# A minibinder for the zinc-dependent hydrolase PksB

A tryptophan, with its broad aromatic ring, sits in a surface loop of the polyketide biosynthesis zinc-dependent hydrolase PksB from Gammaproteobacteria. It belongs to a site built mostly of loops, where nonpolar side chains mix with histidines and charged residues. Our binder for this site is a helical protein of 83 residues. All structures and binding outcomes here are computed predictions, not measurements.

Target sequence: MQDKSTLSVKTFDVGPMLNIVYLIWDNTTKDAAIVDPAWDLTEVLNFTTQNGLKLRKILLTHSHHDHVNSIDTLLEKYDLPIYINKFEASFWKKKYDNLIITGSNDTFSLGKSSVSTIHTPGHTPGSCCYLFDKNLIAGDTLFVFGCGRCDLHGGNPEEMYNSLKNLKNNLDQNTIIMPGHNYSIKRQSTIGEEITGNPFFSFDNLKDFVQYRMHDHDKTRQEPYAPITHG

Starting binder: SLRVQFMAALRNAKVWKVQDAINERIEDNAKKFKKMSDEEFEKAYDKVREEVLKEKGAENDPEVVESVRFLSKLTKALLKKPR

Computed backbone of the complex, before any changes:
């Protein structure tokens, strides 16, 4: 059997929209990937240099402006492939020569470690999550005690319902949820905590989920997001 | 605070539908906007924002207008950034 390596992850709060940029790296080779590069990347790049990390890839959870708006700046300094789901590549109007198109359940290497993609449409048609070890970088599919809105261009609440159901059914309950935005009382959670506390996991049917996501959530959600309670 | 203002705007679907349409229109015309001076871009952006507000029926809703202008301040420089 081939010896396995592990990935480390660090978060960076960036910009005025509560975005979280992730830097992940292989502990053996120091090969690194940046997830959803946006806003001011100075702290990310300083950390990379100071810790001997070798930036090799850009990973996109989806193509909304606040998740991609520093790609051009980053490419001025680094020659990096951009990983994106095939449906998101078709959806995104901006084009790059260096896209690496991924499918629904692809796996790719980062150094001696592996990263898996999970296609989770709903927020956008090609939204995806990145899974490595017990970590899920969920973009705007799953927030801590919330989920991404589906009422913008390309949004689809029926797909979101199915995507969240698939995550609930297929992930180890100890999997750490790492959201695209810091909207909650907690920065991270587990799938187990989300099953119990996330209102979007409380629906037994599509119709009620769609009603809540599309009509009720904005009017009723807590600030910050918090687990379901009875008041 | 900035967090409170942003999270309040997040509650209003019309605000986000307007902002999404603004972003789309700017991206559709990216080559044109990249050729503009900073002053020309600011005026063109403001014109797009007001056109979209009107098209979405929001130009007379002060809460939506205020929130969209707030979001515009947060994103303008990056939408223009050429390199």

Edits always refer to the binder. Each mutant is made from the template, the best design so far, and compared with it.

## Helices 1 and 2 against the polar residues

Q: What does R11->V + R83->T do? Binder R11, in helix 1, hydrogen-bonds to the backbone of target D218 and R221, and lies against R221 despite their shared charge. Binder R83, in a loop, only grazes target T73 and E76.

A: The mutant scores far below the template, and no reliable bound arrangement emerges. Valine cannot replace arginine's side-chain hydrogen bonds, which makes position 11 the likelier cause, though the edits are not separated.

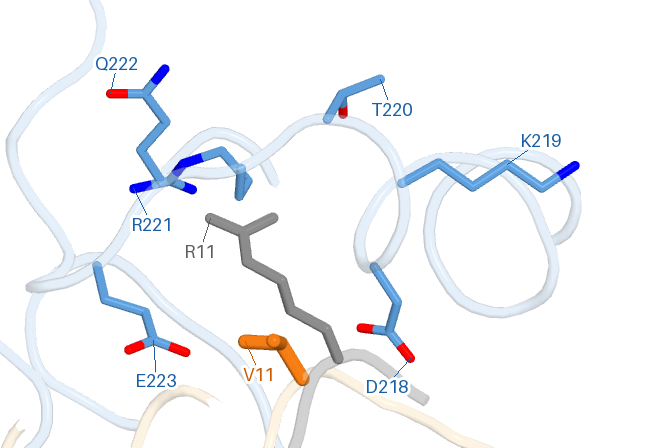
R11->V beside target D218, R221 and E223, with the old side chain gray, the new one orange and target residues blue. Throughout, dashed lines are the polar contacts of just the one model drawn; only those that persist from model to model count as bonds in the text.

Q: How about R3->Y + D20->L? In helix 1, R3 touches target L18, hydrogen-bonds to the N182 backbone and forms a salt bridge with E223. In helix 2, D20 meets target L152 and hydrogen-bonds to the H153 backbone.

A: Binding is predicted to diminish sharply, and the binder's placement becomes uncertain. Both edits remove a charged side chain that makes polar contacts, so either could be responsible.

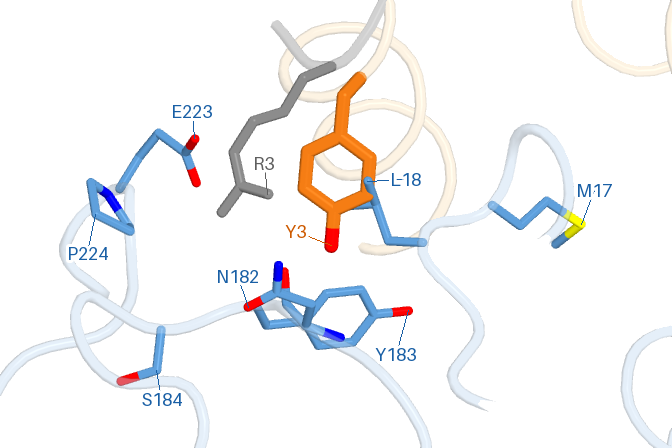
R3->Y, overlaid on the template's pose, near target L18, N182 and E223.

Q: What follows from E27->D, which shortens a helix 2 side chain by one carbon? The glutamate just brushes target H65.

A: This mutant is predicted to bind far better and becomes the template. D27 rests against target H65 and hydrogen-bonds to both H65 and N69, so the shorter side chain probably holds its carboxylate at a more suitable distance. The whole binder also shifts. Its R3 gains a hydrogen bond to the target S184 backbone, V4 reaches target E223 and F6 reaches target P16. In exchange, R3 loses its salt bridge, F6 leaves target Y183 and M7 leaves target L18.

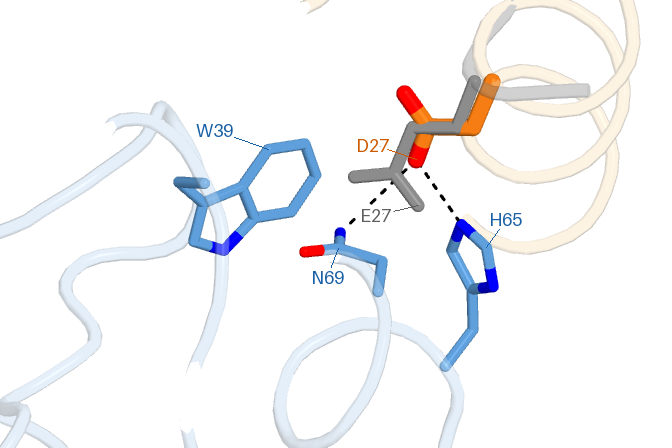
E27->D near target W39, H65 and N69, with the old binder overlaid on the new pose.

Q: Where does R3->H + M7->H lead? R3 now touches target L18 and hydrogen-bonds to the backbone of N182 and S184. M7, a turn along helix 1, lies among target Y183, E223, P224 and Y225, with a backbone hydrogen bond to R221.

A: The pair is predicted to destabilize the complex greatly. In a shifted pose, H3 touches target P16 and L18 without the old hydrogen bonds. H7 hydrogen-bonds to target Y183 and E223 but leaves P224 and Y225. Binder V4 and F6 also lose contacts. The new polar bonds apparently do not repay these losses, but this mutant cannot divide the blame.

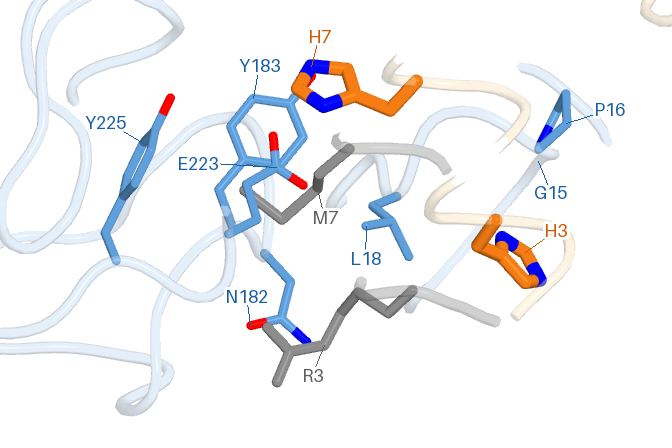
R3->H + M7->H among target P16, L18, N182, Y183 and E223.

Q: What would you expect of F6->G + R11->H? F6, in helix 1, covers target P16, M17 and L18. R11 hydrogen-bonds with target R149 and R221 and pairs with the charge of E223.

A: It scores far below the template, with no dependable pose. Glycine removes a side chain and tends to loosen helices, while histidine lacks arginine's reach and steady charge. Either effect, or both, may matter.

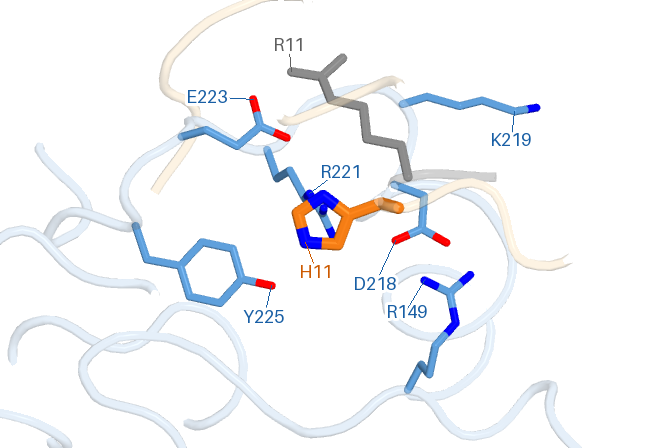
R11->H, overlaid on the template's pose, near target R149, D218, R221 and E223.

## Packing from helices 4, 1 and 2

Q: How does L79->V fare? This helix 4 leucine leans on the target tryptophan, W39.

A: The mutant is predicted to bind worse. V79 keeps no steady contact with the target, probably because valine is too short to reach the ring. Elsewhere, binder M7 regains target L18, while D27 loses its hydrogen bond to target H65.

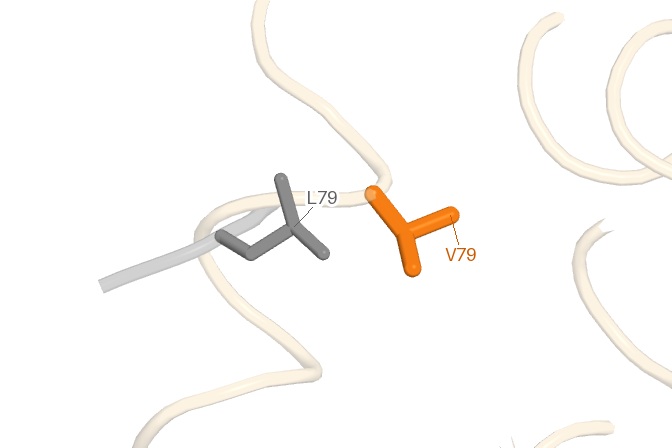
L79->V, with the old binder overlaid on the new pose and no target residue near enough to draw.

Q: And L10->K? This helix 1 leucine hydrogen-bonds through its backbone to target R149.

A: Predicted binding diminishes steeply, and the binder has no trustworthy placement. Lysine could offer the same backbone bond, so the side chain is the likely trouble: it brings a positive charge near a target arginine.

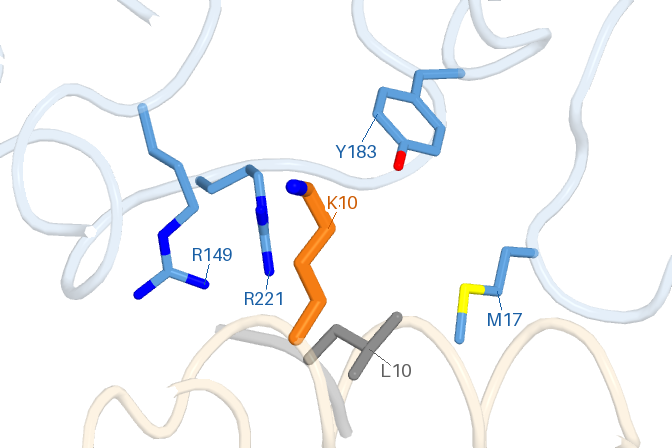
L10->K near target M17, R149, Y183 and R221.

Q: What happens with R3->H + P82->M? R3 contacts target L18 and the backbone of N182 and S184. P82, at the end of helix 4, has no lasting contact with the target.

A: The mutant scores above the template, and both edits are carried forward. H3 touches target L18 and N182 and keeps the hydrogen bond to the N182 backbone. M82 now lies against target W39 and D40. A flexible nonpolar chain on an aromatic ring is a plausible gain, although neither edit is tested alone. Since histidine is acceptable at position 3 here, M7->H becomes the stronger suspect in the earlier histidine pair.

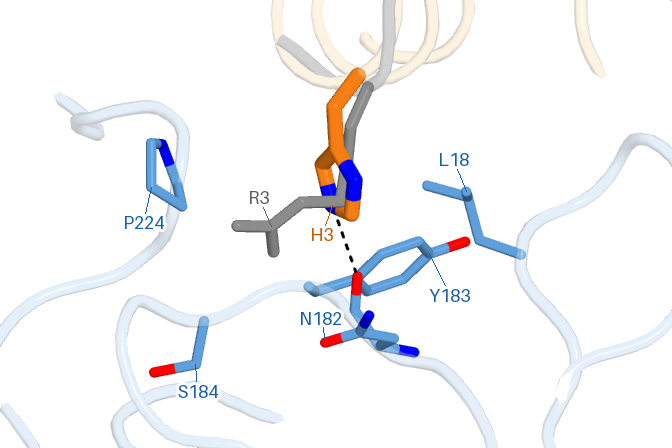
R3->H beside target L18, N182, Y183 and S184.

Q: What does W16->F, one aromatic ring for another, do in helix 2? Binder W16 sits against target H64 and L152.

A: It is predicted to bind far worse, with no pose firm enough to read contacts from. Phenylalanine is smaller and lacks the ring NH, so the size or shape of tryptophan may be needed here.

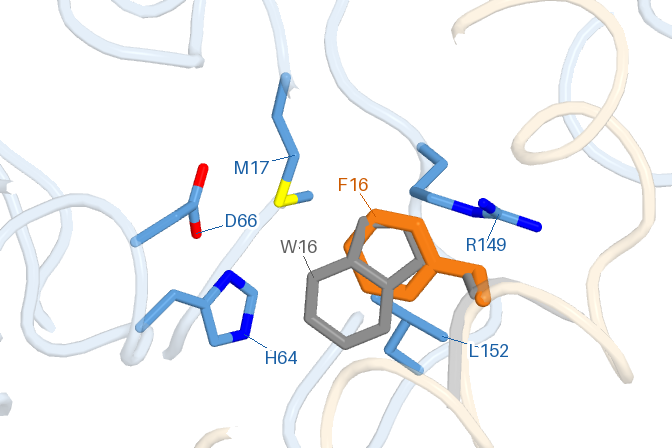
W16->F among target M17, H64, D66, R149 and L152.

## Helix 1 along target L18 and Y183

Q: How does M7->I compare? The methionine contacts target Y183, E223, P224 and Y225, and its backbone hydrogen-bonds to R221.

A: The edit is predicted to destabilize the complex severely. I7 touches target L18, Y183 and E223, but loses P224, Y225 and the bond to R221. Binder R11 gains a hydrogen bond to the target D218 backbone, evidently not enough to compensate. Isoleucine branches next to the backbone and probably cannot extend as methionine does.

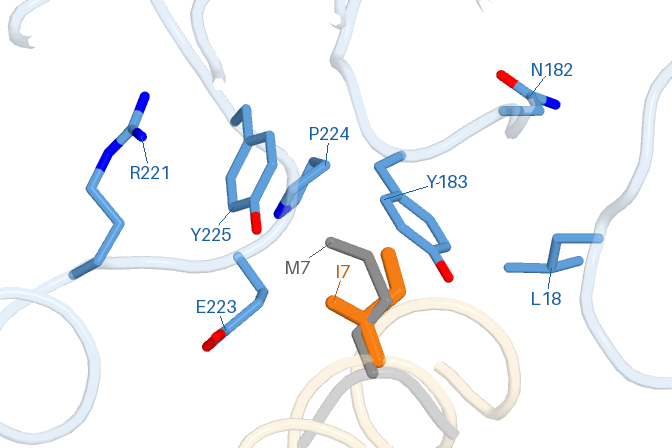
M7->I near target L18, Y183, E223, P224 and Y225.

Q: What about isoleucine one position earlier, F6->I? The phenylalanine spans target P16, M17 and L18.

A: This edit is predicted to boost binding, and it joins the template. I6 keeps only target L18, but binder L10 and W16 both gain target M17, and R11 settles against target D218. Binder N23 loses its packing with target W39, and D27 its hydrogen bond to target N69. The smaller side chain may let its neighbors sit closer, so an edit must be read beyond its own contacts.

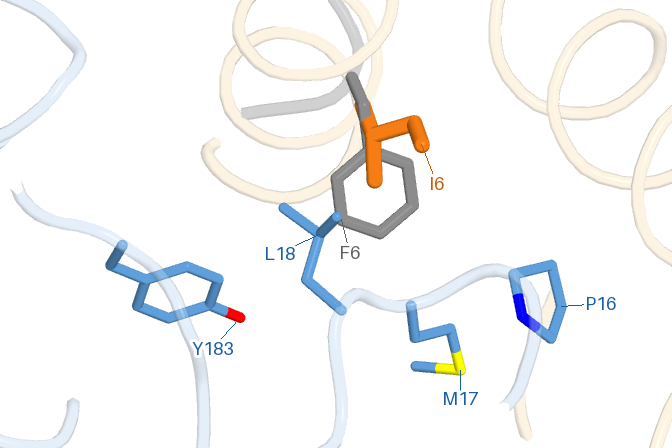
F6->I beside target P16, M17, L18 and Y183.

Q: What comes of M7->N? In this template M7 still lies among target Y183, E223, P224 and Y225.

A: The mutant scores far below the template. N7 touches only target E223. A short polar amide seems a poor match for the tyrosine and proline rings that methionine reaches.

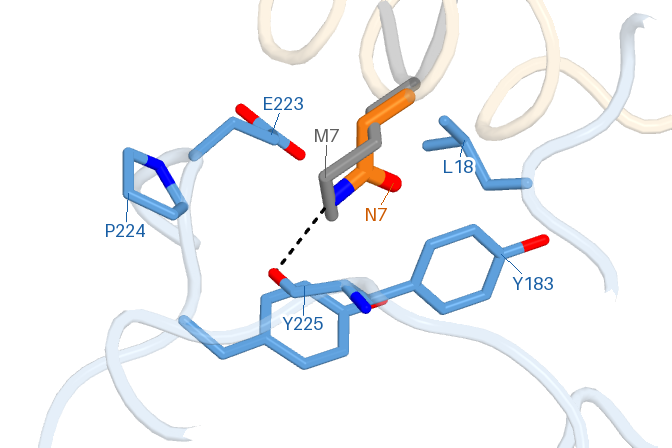
M7->N near target Y183, E223, P224 and Y225.

## Around target E223, H65 and W39

Q: How does R11->Q + T75->Y turn out? R11 forms a salt bridge with target E223, rests on D218 and hydrogen-bonds to its backbone, while its own backbone bonds to target R149. T75, in helix 4, touches target P16 and W39.

A: Binding is predicted to diminish greatly. Q11 keeps the backbone bond and touches target R221, but loses D218 and the salt bridge. Y75 keeps threonine's contacts and adds target M17. The missing charge is a reasonable suspect, though the bulky tyrosine cannot be cleared.

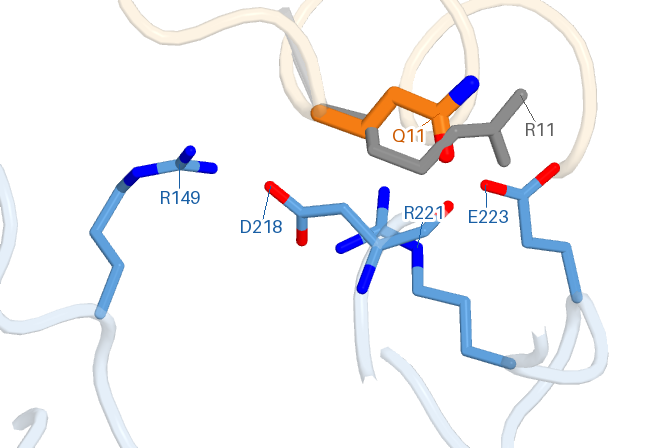
R11->Q beside target R149, D218, R221 and E223.

Q: What is the effect of E24->N? This helix 2 glutamate lies against target H65.

A: The mutant scores about level with the template, which stays. N24 still touches target H65, and binder N23 now does too. The contact at position 24 apparently does not need a negative charge.

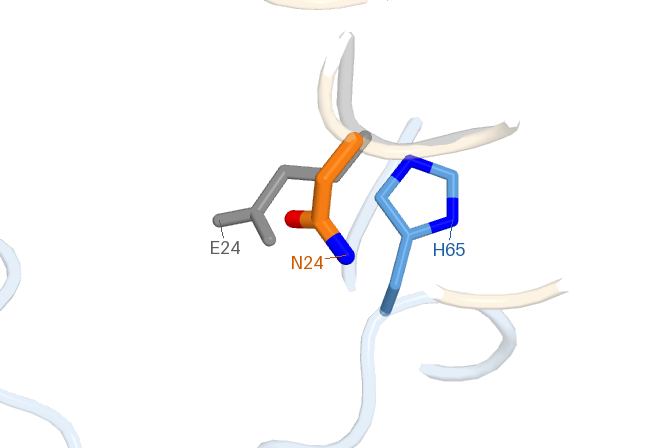
E24->N next to target H65.

Q: And R11->K? The arginine, again, engages target R149, D218 and E223.

A: Predicted binding is essentially unchanged, and the template keeps arginine. K11 preserves those contacts, including the salt bridge, and adds a hydrogen bond to the target R221 backbone. This suggests that a long, positive side chain is what counts, though valine, histidine and glutamine each come with a second edit.

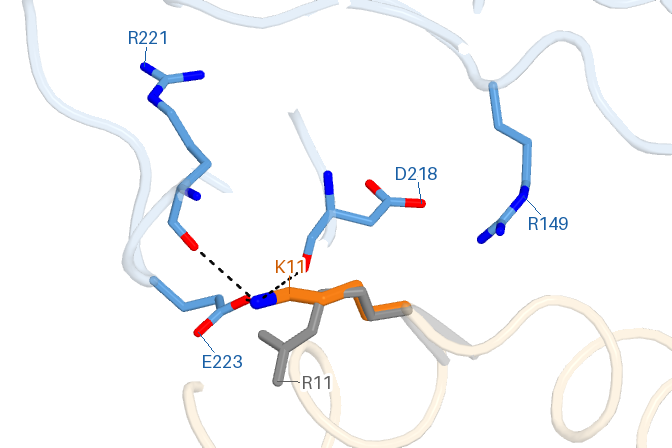
R11->K among target R149, D218, R221 and E223.

Q: What does N23->V + M82->T bring? N23, in helix 2, only skims target M17, W39 and H65, while M82 lies on target W39 and D40.

A: The mutant is predicted to bind about as well and is not carried forward. V23 packs against target W39 and H65, and binder Q19 gains target M17. However, T82 keeps only target D40, and binder T75 also leaves W39. Gains and losses around the tryptophan may cancel.

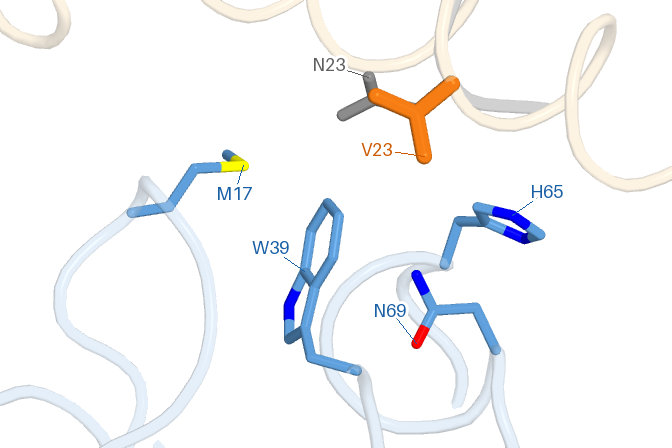
N23->V near target M17, W39, H65 and N69.

## Helix 1 and the turn into helix 2

Q: Where would you place M7->L? Methionine's partners remain target Y183, E223, P224 and Y225.

A: It scores roughly the same as the template, so methionine stays. L7 gives up target Y225 but holds Y183, E223 and P224, and its backbone hydrogen-bonds to R221. Unlike histidine, isoleucine and asparagine, leucine still reaches P224. Its nonpolar branch lies farther from the backbone than isoleucine's, which may explain why the two isomers differ.

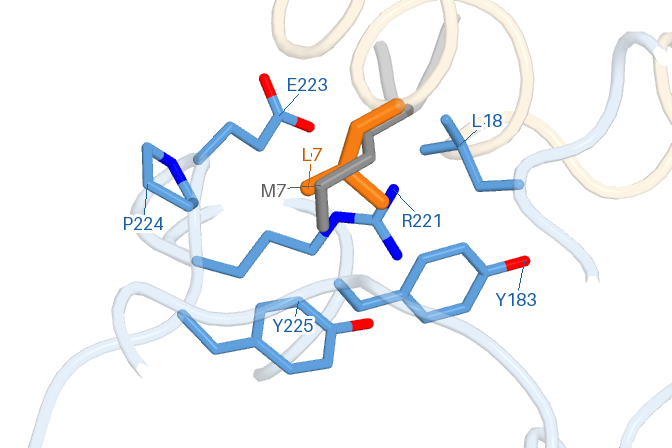
M7->L beside target Y183, R221, E223, P224 and Y225.

Q: What results from N12->Q + A13->W? N12, in the loop, lightly touches target R149. A13, at the start of helix 2, grazes target R149, D151 and L152.

A: The pair is predicted to destabilize the complex strongly. Neither new residue makes a steady target contact, and binder K17 loses target L152. Tryptophan may be too large for this turn, but the contacts do not explain so large a drop.

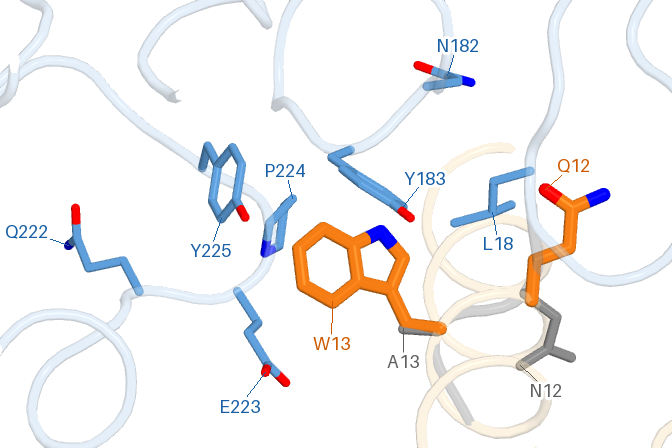
N12->Q + A13->W, with the old binder overlaid on the new pose and target L18, Y183, E223 and Y225 among the residues drawn.

## The whole interface

The best design carries R3->H + F6->I + E27->D + P82->M. It scores far above the start, and its interface is predicted with confidence.

Final binder: SLHVQIMAALRNAKVWKVQDAINERIDDNAKKFKKMSDEEFEKAYDKVREEVLKEKGAENDPEVVESVRFLSKLTKALLKKMR

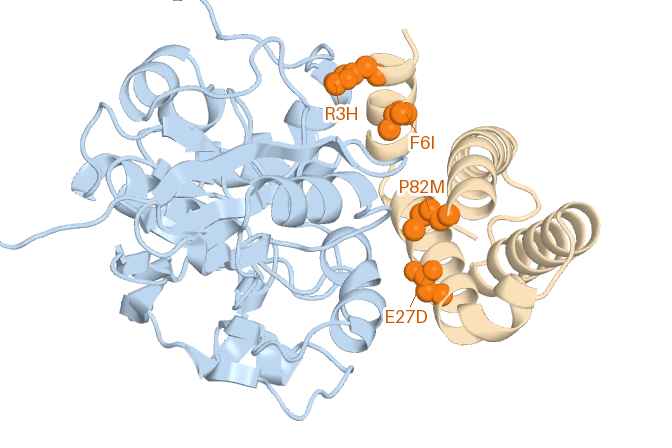
The final complex, with the target pale blue, the binder pale orange and side chains that differ from the start as orange spheres.

On helix 1, the predictions favor methionine or leucine at position 7, reaching target Y183 and P224, and arginine or lysine at 11, facing target D218 and E223. They prefer isoleucine to phenylalanine at 6 and leucine to lysine at 10, along target M17 and L18. Histidine is acceptable at 3.

On helix 2, they favor tryptophan at 16, against target M17, H64 and L152, and aspartate at 27, hydrogen-bonded to target H65. That aspartate gives the largest predicted gain, while position 24 accepts either glutamate or asparagine. On helix 4, they favor keeping target W39 covered, as binder T75, L78 and M82 do, and retaining leucine at 79.

The predictions argue against polar or beta-branched side chains at 7, a positive charge at 10 and a smaller ring at 16. With less certainty, because the evidence comes from paired edits, they also discourage glycine at 6, an uncharged residue at 11 and bulk at 13.